Mutating an antibody against a bacterial carrier domain-containing protein

The antibody Fv considered here covers a patch of helices and adjoining loops on its target, a bacterial carrier domain-containing protein. That surface mixes hydrophobic side chains with polar groups and exposed backbone.

Target: MTQEEINQRLSQLFKTVFKQPDLEIAPEMTASDVEGWDSITHLDLITAVEGEFNIEINGFDVMGLQNVGDLEKLVARKLEE

Starting antibody: VH: QVQLVQSGAEVKKPGSSVKVSCKASGGSFRRDVISWVRQAPGQGLEWMGWILQFFRETNYAQKFQGRVIITADESSNTAYMELNSLKSEDTAVYYCAKSTLELFRETLTLRILAFDIWGQGTMVTVSS VL: DIVLTQTPLSLPVSLGDQASISCRSSQSLLASNGNNYLHWYLQKPGQSPKLLIYKASNRYSGVPDRFSGSGSGTDFTLKISRVEAEDLGVYFCSQTLQHSPITFGAGTKLELK

Co-folded model of the target and the binder:
Amino acid sequence: MTQEEINQRLSQLFKTVFKQPDLEIAPEMTASDVEGWDSITHLDLITAVEGEFNIEINGFDVMGLQNVGDLEKLVARKLEE
Amino acid sequence: QVQLVQSGAEVKKPGSSVKVSCKASGGSFRRDVISWVRQAPGQGLEWMGWILQFFRETNYAQKFQGRVIITADESSNTAYMELNSLKSEDTAVYYCAKSTLELFRETLTLRILAFDIWGQGTMVTVSS
Amino acid sequence: DIVLTQTPLSLPVSLGDQASISCRSSQSLLASNGNNYLHWYLQKPGQSPKLLIYKASNRYSGVPDRFSGSGSGTDFTLKISRVEAEDLGVYFCSQTLQHSPITFGAGTKLELK
Repeated sequence: MTQEEINQRLSQLFKTVFKQPDLEIAPEMTASDVEGWDSITHLDLITAVEGEFNIEINGFDVMGLQNVGDLEKLVARKLEE
Repeated sequence: QVQLVQSGAEVKKPGSSVKVSCKASGGSFRRDVISWVRQAPGQGLEWMGWILQFFRETNYAQKFQGRVIITADESSNTAYMELNSLKSEDTAVYYCAKSTLELFRETLTLRILAFDIWGQGTMVTVSS
Repeated sequence: DIVLTQTPLSLPVSLGDQASISCRSSQSLLASNGNNYLHWYLQKPGQSPKLLIYKASNRYSGVPDRFSGSGSGTDFTLKISRVEAEDLGVYFCSQTLQHSPITFGAGTKLELK
């Protein structure tokens, strides 16, 4: 799966999880850039990502993420495994 | 309102094992961090480890590594702490305690918050 | 490991006194988000600990406003403006800046003179 395909599918998940159909994601984005992104919706997002890409994400993968770009790289890495 | 109810007091012989249960009622058990903390008579609080069921992840204090096993049963909202090879120094009240994860909004970093709910404690006495 | 040093270990008071308890950390507890991951608990005789103050200065739900927390980095203070009988017990500070190990101070016993 290409980086562009990961970005497109992840973008759709963000719109769904945060209920913002006009939301655009960028690599530098953090929780402060998205209204309604808190600890609860963060875990909802992780669950949605696992289901969309059929991957398993653990605590070491998630607790240190800095931005959306890191999340995209995590997805790419899990798909190669 | 979240409550944590622990199993009853136990008397054990040195070299044996004990398994203490901690049943959560209410709340979002899967998303919470459950820690085990003990207190020997007249002593302070000592953290033993935690479990976060959402990620199926455990973490143990180095002192207890190899002797403690922390597990959870999501279907019954129950966490367990098993301590093996008991010694008289393991005589203590064993608490389970709950905390939540906080998202740091300027990044995506998660942090463990304070223990906001505690079980009633389980006295474990180890004597010959 | 982050070591928390509480002073005093015993604090005799009369009811109505102001009380002040110190917690000093071997490392800064200030995270990059500007929060100090230092918390205060009260353990009354025969009871489980109960959360009083989280992240240095935030009172937990139901905690009276006579309790206040302050400090940043390595030095923290819990203050009780007017001690009541229900405030007697052992006060513990704890840190969650590190997730392993989570550590506690040794405790400060608040007791009647």

Every structure and binding outcome below is a computational estimate, and none has been measured. Residues are numbered sequentially along each chain, not by an antibody scheme. Each mutant is built from and compared with the incumbent, the best design so far.

1. What happens when heavy-chain L101Y and R105W put two aromatic rings into CDR-H3? Prediction: binding is reduced. Heavy-chain Y101 meets target L43 and M63 but gives up a hydrogen bond to S39, and the tryptophan loses arginine's hydrogen bonds to target T30, A31 and W37. Those losses may outweigh the new packing, though either mutation could be responsible.

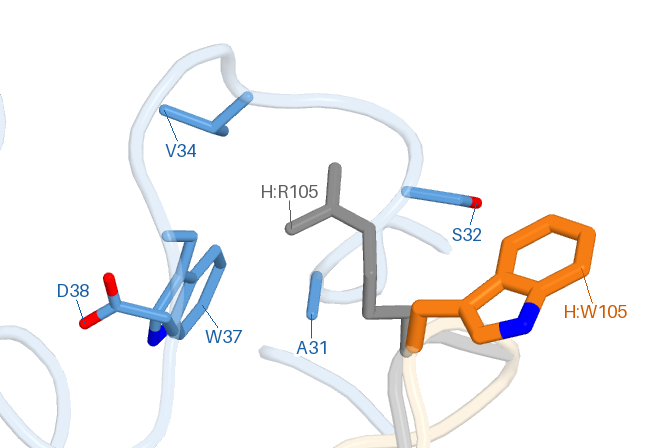
Heavy-chain R105W near target A31, S32 and W37, with the old side chain gray, the new one orange and target residues blue. Only one of the repeated predictions is pictured each time, with dashes for its possible hydrogen bonds; only those that persist from model to model count as bonds in the text.

2. How does heavy-chain E57T, in CDR-H2, fare? Prediction: binding is improved, and the mutation is kept. Threonine preserves the hydrogen bond to the backbone of target G59 and adds packing against G59 and F60. Heavy-chain W50 also reaches target F60 and M63. A short, neutral side chain probably suits this nonpolar patch better than glutamate.

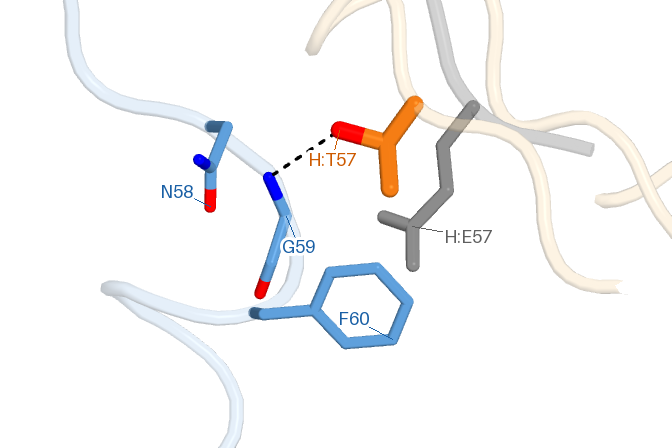
Heavy-chain E57T beside target N58, G59 and F60.

3. What about heavy-chain F54W in CDR-H2 with L103N in CDR-H3? Prediction: binding is greatly reduced. Tryptophan adds hydrogen bonds to target L43 and T47, but asparagine abandons leucine's contacts with target A31, W37 and H42. Lost hydrophobic packing is a plausible cause, although the pair does not isolate it.

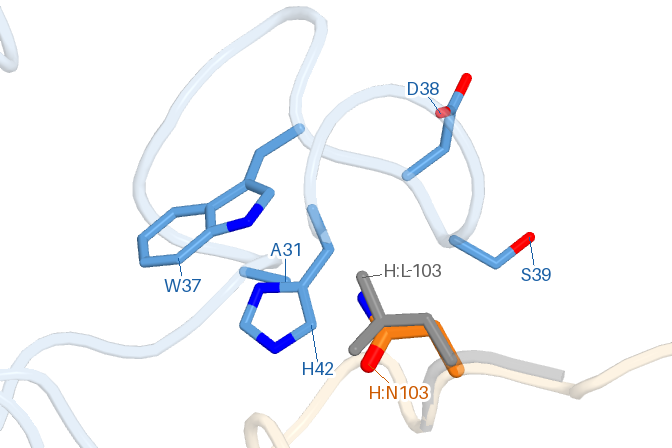
Heavy-chain L103N among target A31, W37 and H42.

4. Does heavy-chain L52M, in CDR-H2, make a difference? Prediction: binding is essentially unchanged, so the incumbent stays. Methionine rests against target M63, which leucine only grazes, but heavy-chain L110 loses its hold on that residue. The effects may cancel.

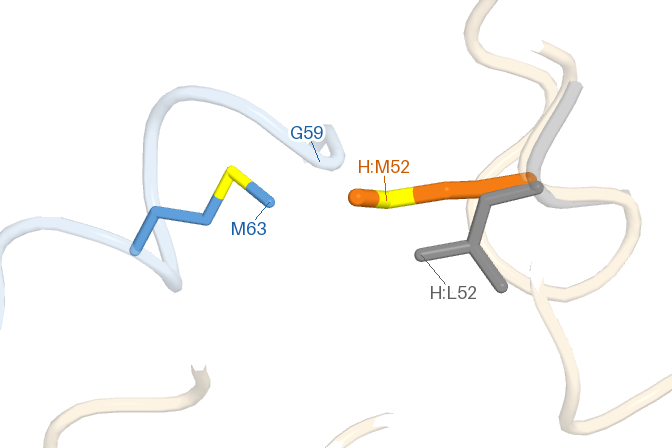
Heavy-chain L52M with target G59 and M63.

5. What if heavy-chain E106Q removes a charge from CDR-H3? Prediction: binding stays about the same, and glutamate remains. Either side chain merely brushes target T30 and S32, suggesting that this charge matters little.

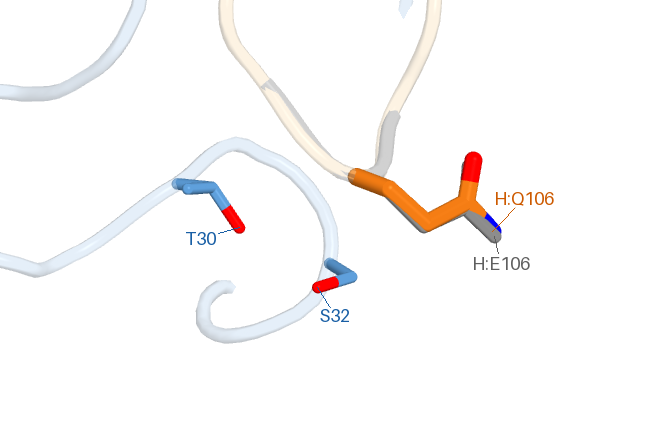
Heavy-chain E106Q near target T30 and S32.

6. What comes of moving two side-chain branch points with heavy-chain L52I and L108I? Prediction: binding is improved, and both join the incumbent. Heavy-chain I52 still only skims target M63, while I108, in CDR-H3, keeps leucine's packing partners. Backbone hydrogen bonds rearrange: heavy-chain I108 loses one to target L65, heavy-chain T107 gains one to target A31, and heavy-chain L110 switches from target M63 to V62. The loop may sit better, but neither mutation can claim sole credit.

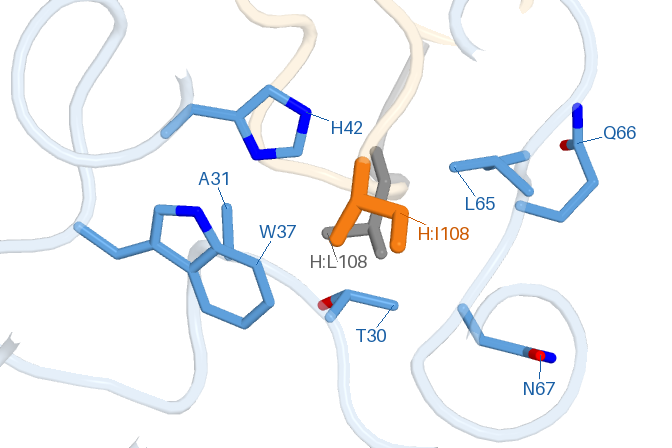
Heavy-chain L108I among target T30, A31, W37 and L65.

7. How does the same exchange play out as heavy-chain L103I? Prediction: binding is about unchanged, and leucine stays. Isoleucine fits against the same target residues, A31, W37, D38, S39 and H42, so this pocket apparently accepts either isomer.

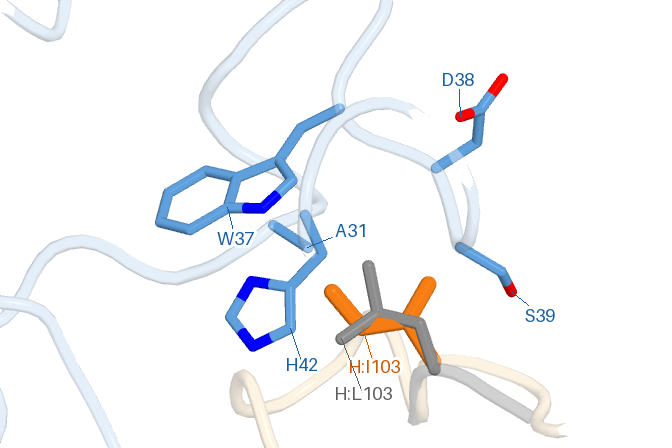
Heavy-chain L103I with target A31, W37, D38, S39 and H42.

8. What follows when heavy-chain F54L removes a ring? Prediction: there is no clear change in binding, and the incumbent holds. Leucine lies against target L43 as phenylalanine does, which suggests that this contact needs no aromatic ring.

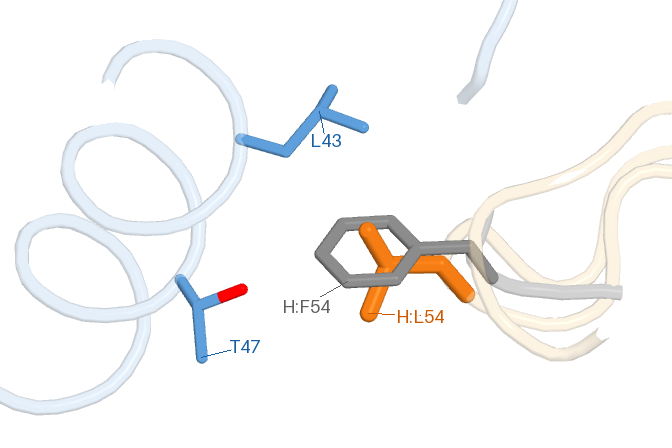
Heavy-chain F54L beside target L43 and T47.

9. And heavy-chain T107L, in CDR-H3? Prediction: binding is effectively unchanged, so threonine is retained. Both residues touch target Q66 and form a backbone hydrogen bond with target A31, an interaction that does not use threonine's hydroxyl.

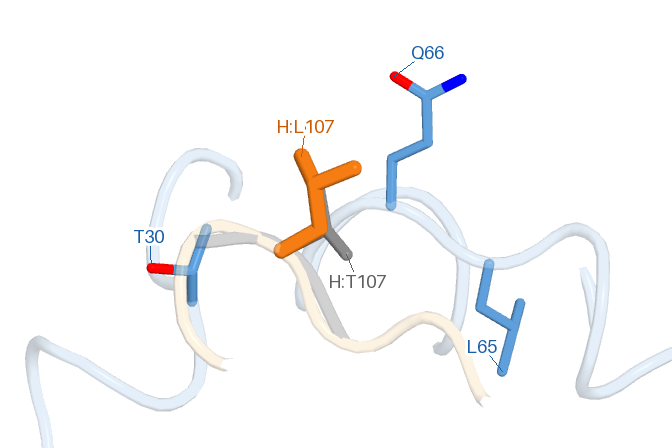
Heavy-chain T107L near target T30, L65 and Q66.

10. What does exchanging rings through heavy-chain F55H do in CDR-H2? Prediction: binding is reduced. Phenylalanine spans target L43, N58, G59 and V62, whereas histidine keeps only L43. The smaller, more polar ring probably fills this space poorly. Heavy-chain R31 also loses its salt bridge to target D44.

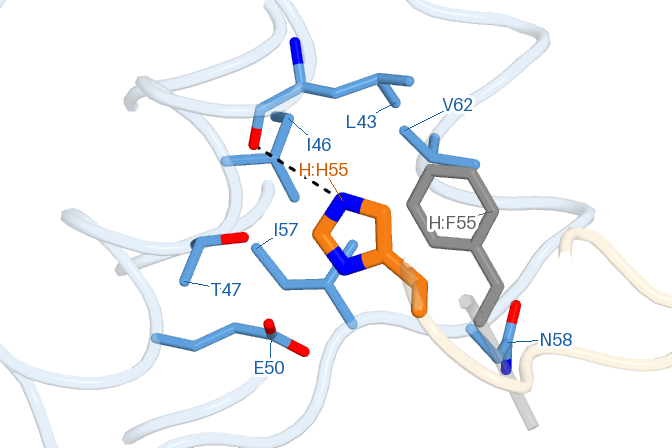
Heavy-chain F55H among target L43, N58 and V62.

11. How does the interface respond to heavy-chain L101N? Prediction: binding is sharply reduced. Leucine makes only glancing contact with target S39 and M63, and asparagine with S39 alone, so direct contacts do not explain so large a drop. Leucine might help support the shape of CDR-H3.

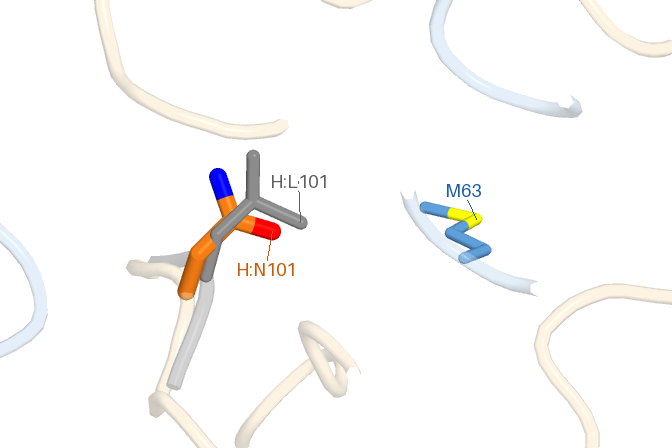
Heavy-chain L101N near target M63.

12. What if heavy-chain L103K brings in a positive charge? Prediction: a large reduction in binding follows. Lysine keeps leucine's packing partners and even adds a hydrogen bond to the backbone of target W37. The likely cost is stripping water from a charged group, which a hydrogen bond may not repay.

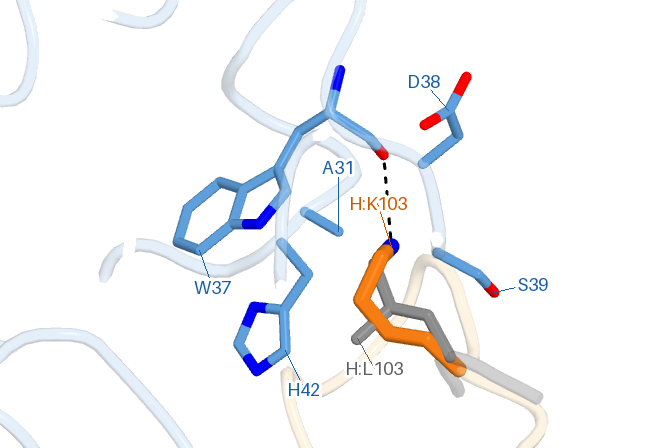
Heavy-chain L103K among target W37, D38 and H42.

13. Where does heavy-chain F104D, next door in CDR-H3, lead? Prediction: binding is improved, making this mutant the incumbent. Phenylalanine has no persistent target contact, and aspartate scarcely reaches target A31. Heavy-chain I108 gains a backbone hydrogen bond to target H42, but other polar contacts disappear, leaving the gain unexplained. Perhaps aspartate better suits a position facing water.

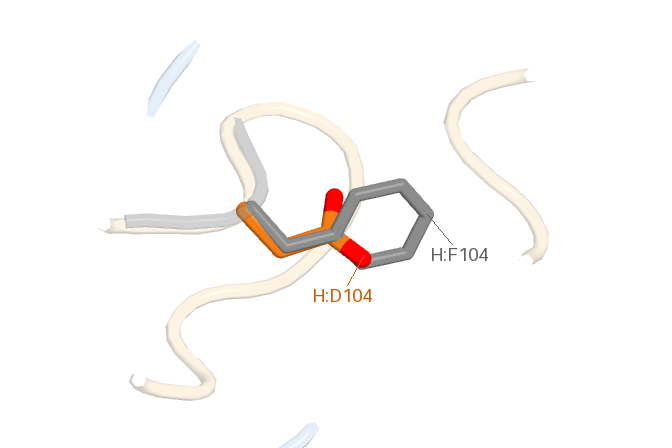
Heavy-chain F104D, with no target residue near enough to draw.

14. What results from pairing heavy-chain F55N with L103F? Prediction: binding is greatly reduced. Asparagine keeps target N58 but loses L43, G59 and V62. Heavy-chain F103 retains leucine's neighbors yet lacks its backbone hydrogen bond to target S39. Either mutation, or both, could be costly.

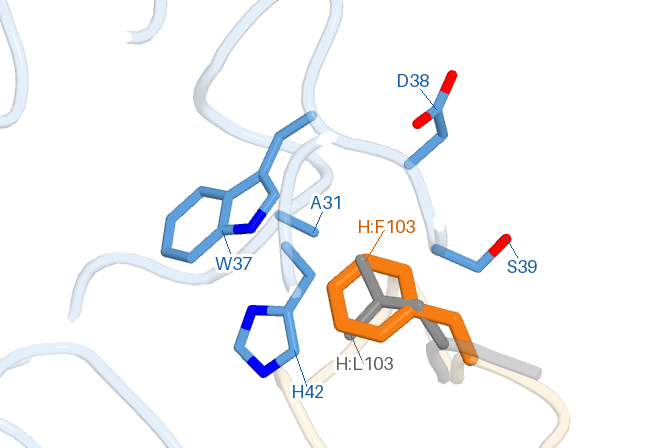
Heavy-chain L103F beside target W37, S39 and H42.

15. Suppose heavy-chain L103F comes instead with the reversion I108L? Prediction: here too, binding is much reduced. The hydrogen bond to target S39 again disappears, and heavy-chain L108 gains packing with target Q66 while losing the bond to H42. The shared mutation casts suspicion on the bulky ring, though it is not tested alone.

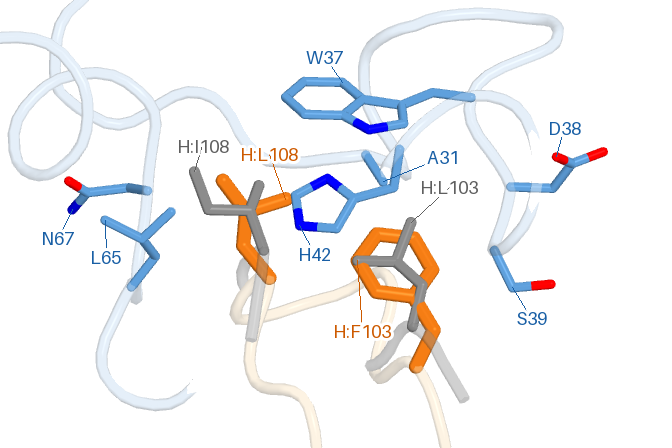
Heavy-chain I108L and L103F with target A31, W37, H42 and L65.

16. How do heavy-chain I52F and L103Y fare together? Prediction: binding is strongly reduced. Phenylalanine reaches target G59 and M63. Tyrosine hydrogen-bonds to target W37 and H42 but loses leucine's packing against W37 and its bond to S39. Added bulk at either position may unsettle the fit despite the new contacts.

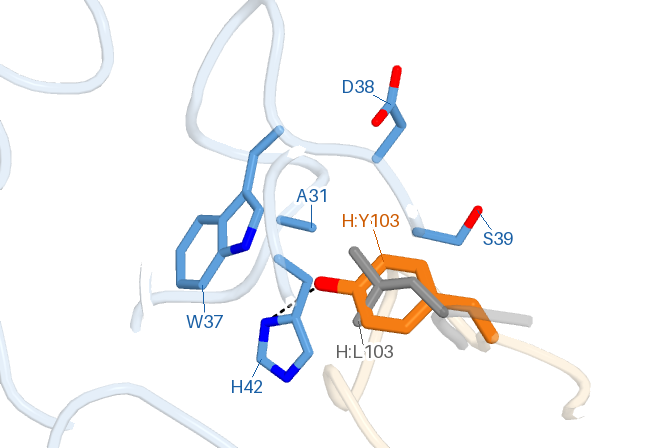
Heavy-chain L103Y among target W37, S39 and H42.

The best design is mutant 13, which carries heavy-chain L52I, E57T, F104D and L108I. Its predicted binding is greatly improved over the start, and its interface is modelled with confidence.

Final antibody: VH: QVQLVQSGAEVKKPGSSVKVSCKASGGSFRRDVISWVRQAPGQGLEWMGWIIQFFRTTNYAQKFQGRVIITADESSNTAYMELNSLKSEDTAVYYCAKSTLELDRETITLRILAFDIWGQGTMVTVSS VL: DIVLTQTPLSLPVSLGDQASISCRSSQSLLASNGNNYLHWYLQKPGQSPKLLIYKASNRYSGVPDRFSGSGSGTDFTLKISRVEAEDLGVYFCSQTLQHSPITFGAGTKLELK

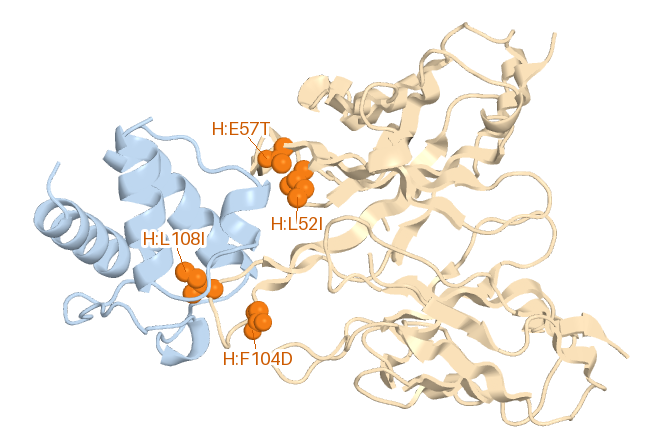
The final complex, with the target pale blue, the antibody pale orange and the mutated side chains as orange spheres.

What, then, does this target want? In CDR-H3, the predictions favor leucine or isoleucine at heavy-chain 103, against target A31, W37 and H42. Heavy-chain I108, favored together with I52, packs nearby, while the backbones of heavy-chain R105, T107, T109 and L110 pair with the target's backbone. In CDR-H2, they favor phenylalanine at heavy-chain 55 against target L43 and V62, threonine at heavy-chain 57 beside target G59 and F60, and either phenylalanine or leucine at heavy-chain 54. Heavy-chain W50 and light-chain H99, neither varied here, cover target F60 and M63.

Positions with little target contact also count: the predictions prefer leucine at heavy-chain 101 and aspartate at 104. They argue against lysine at heavy-chain 103, asparagine at 101 and polar replacements at 55. Less certainly, because the evidence comes from paired mutations, they also disfavor asparagine or aromatic rings at heavy-chain 103 and tryptophan at 105.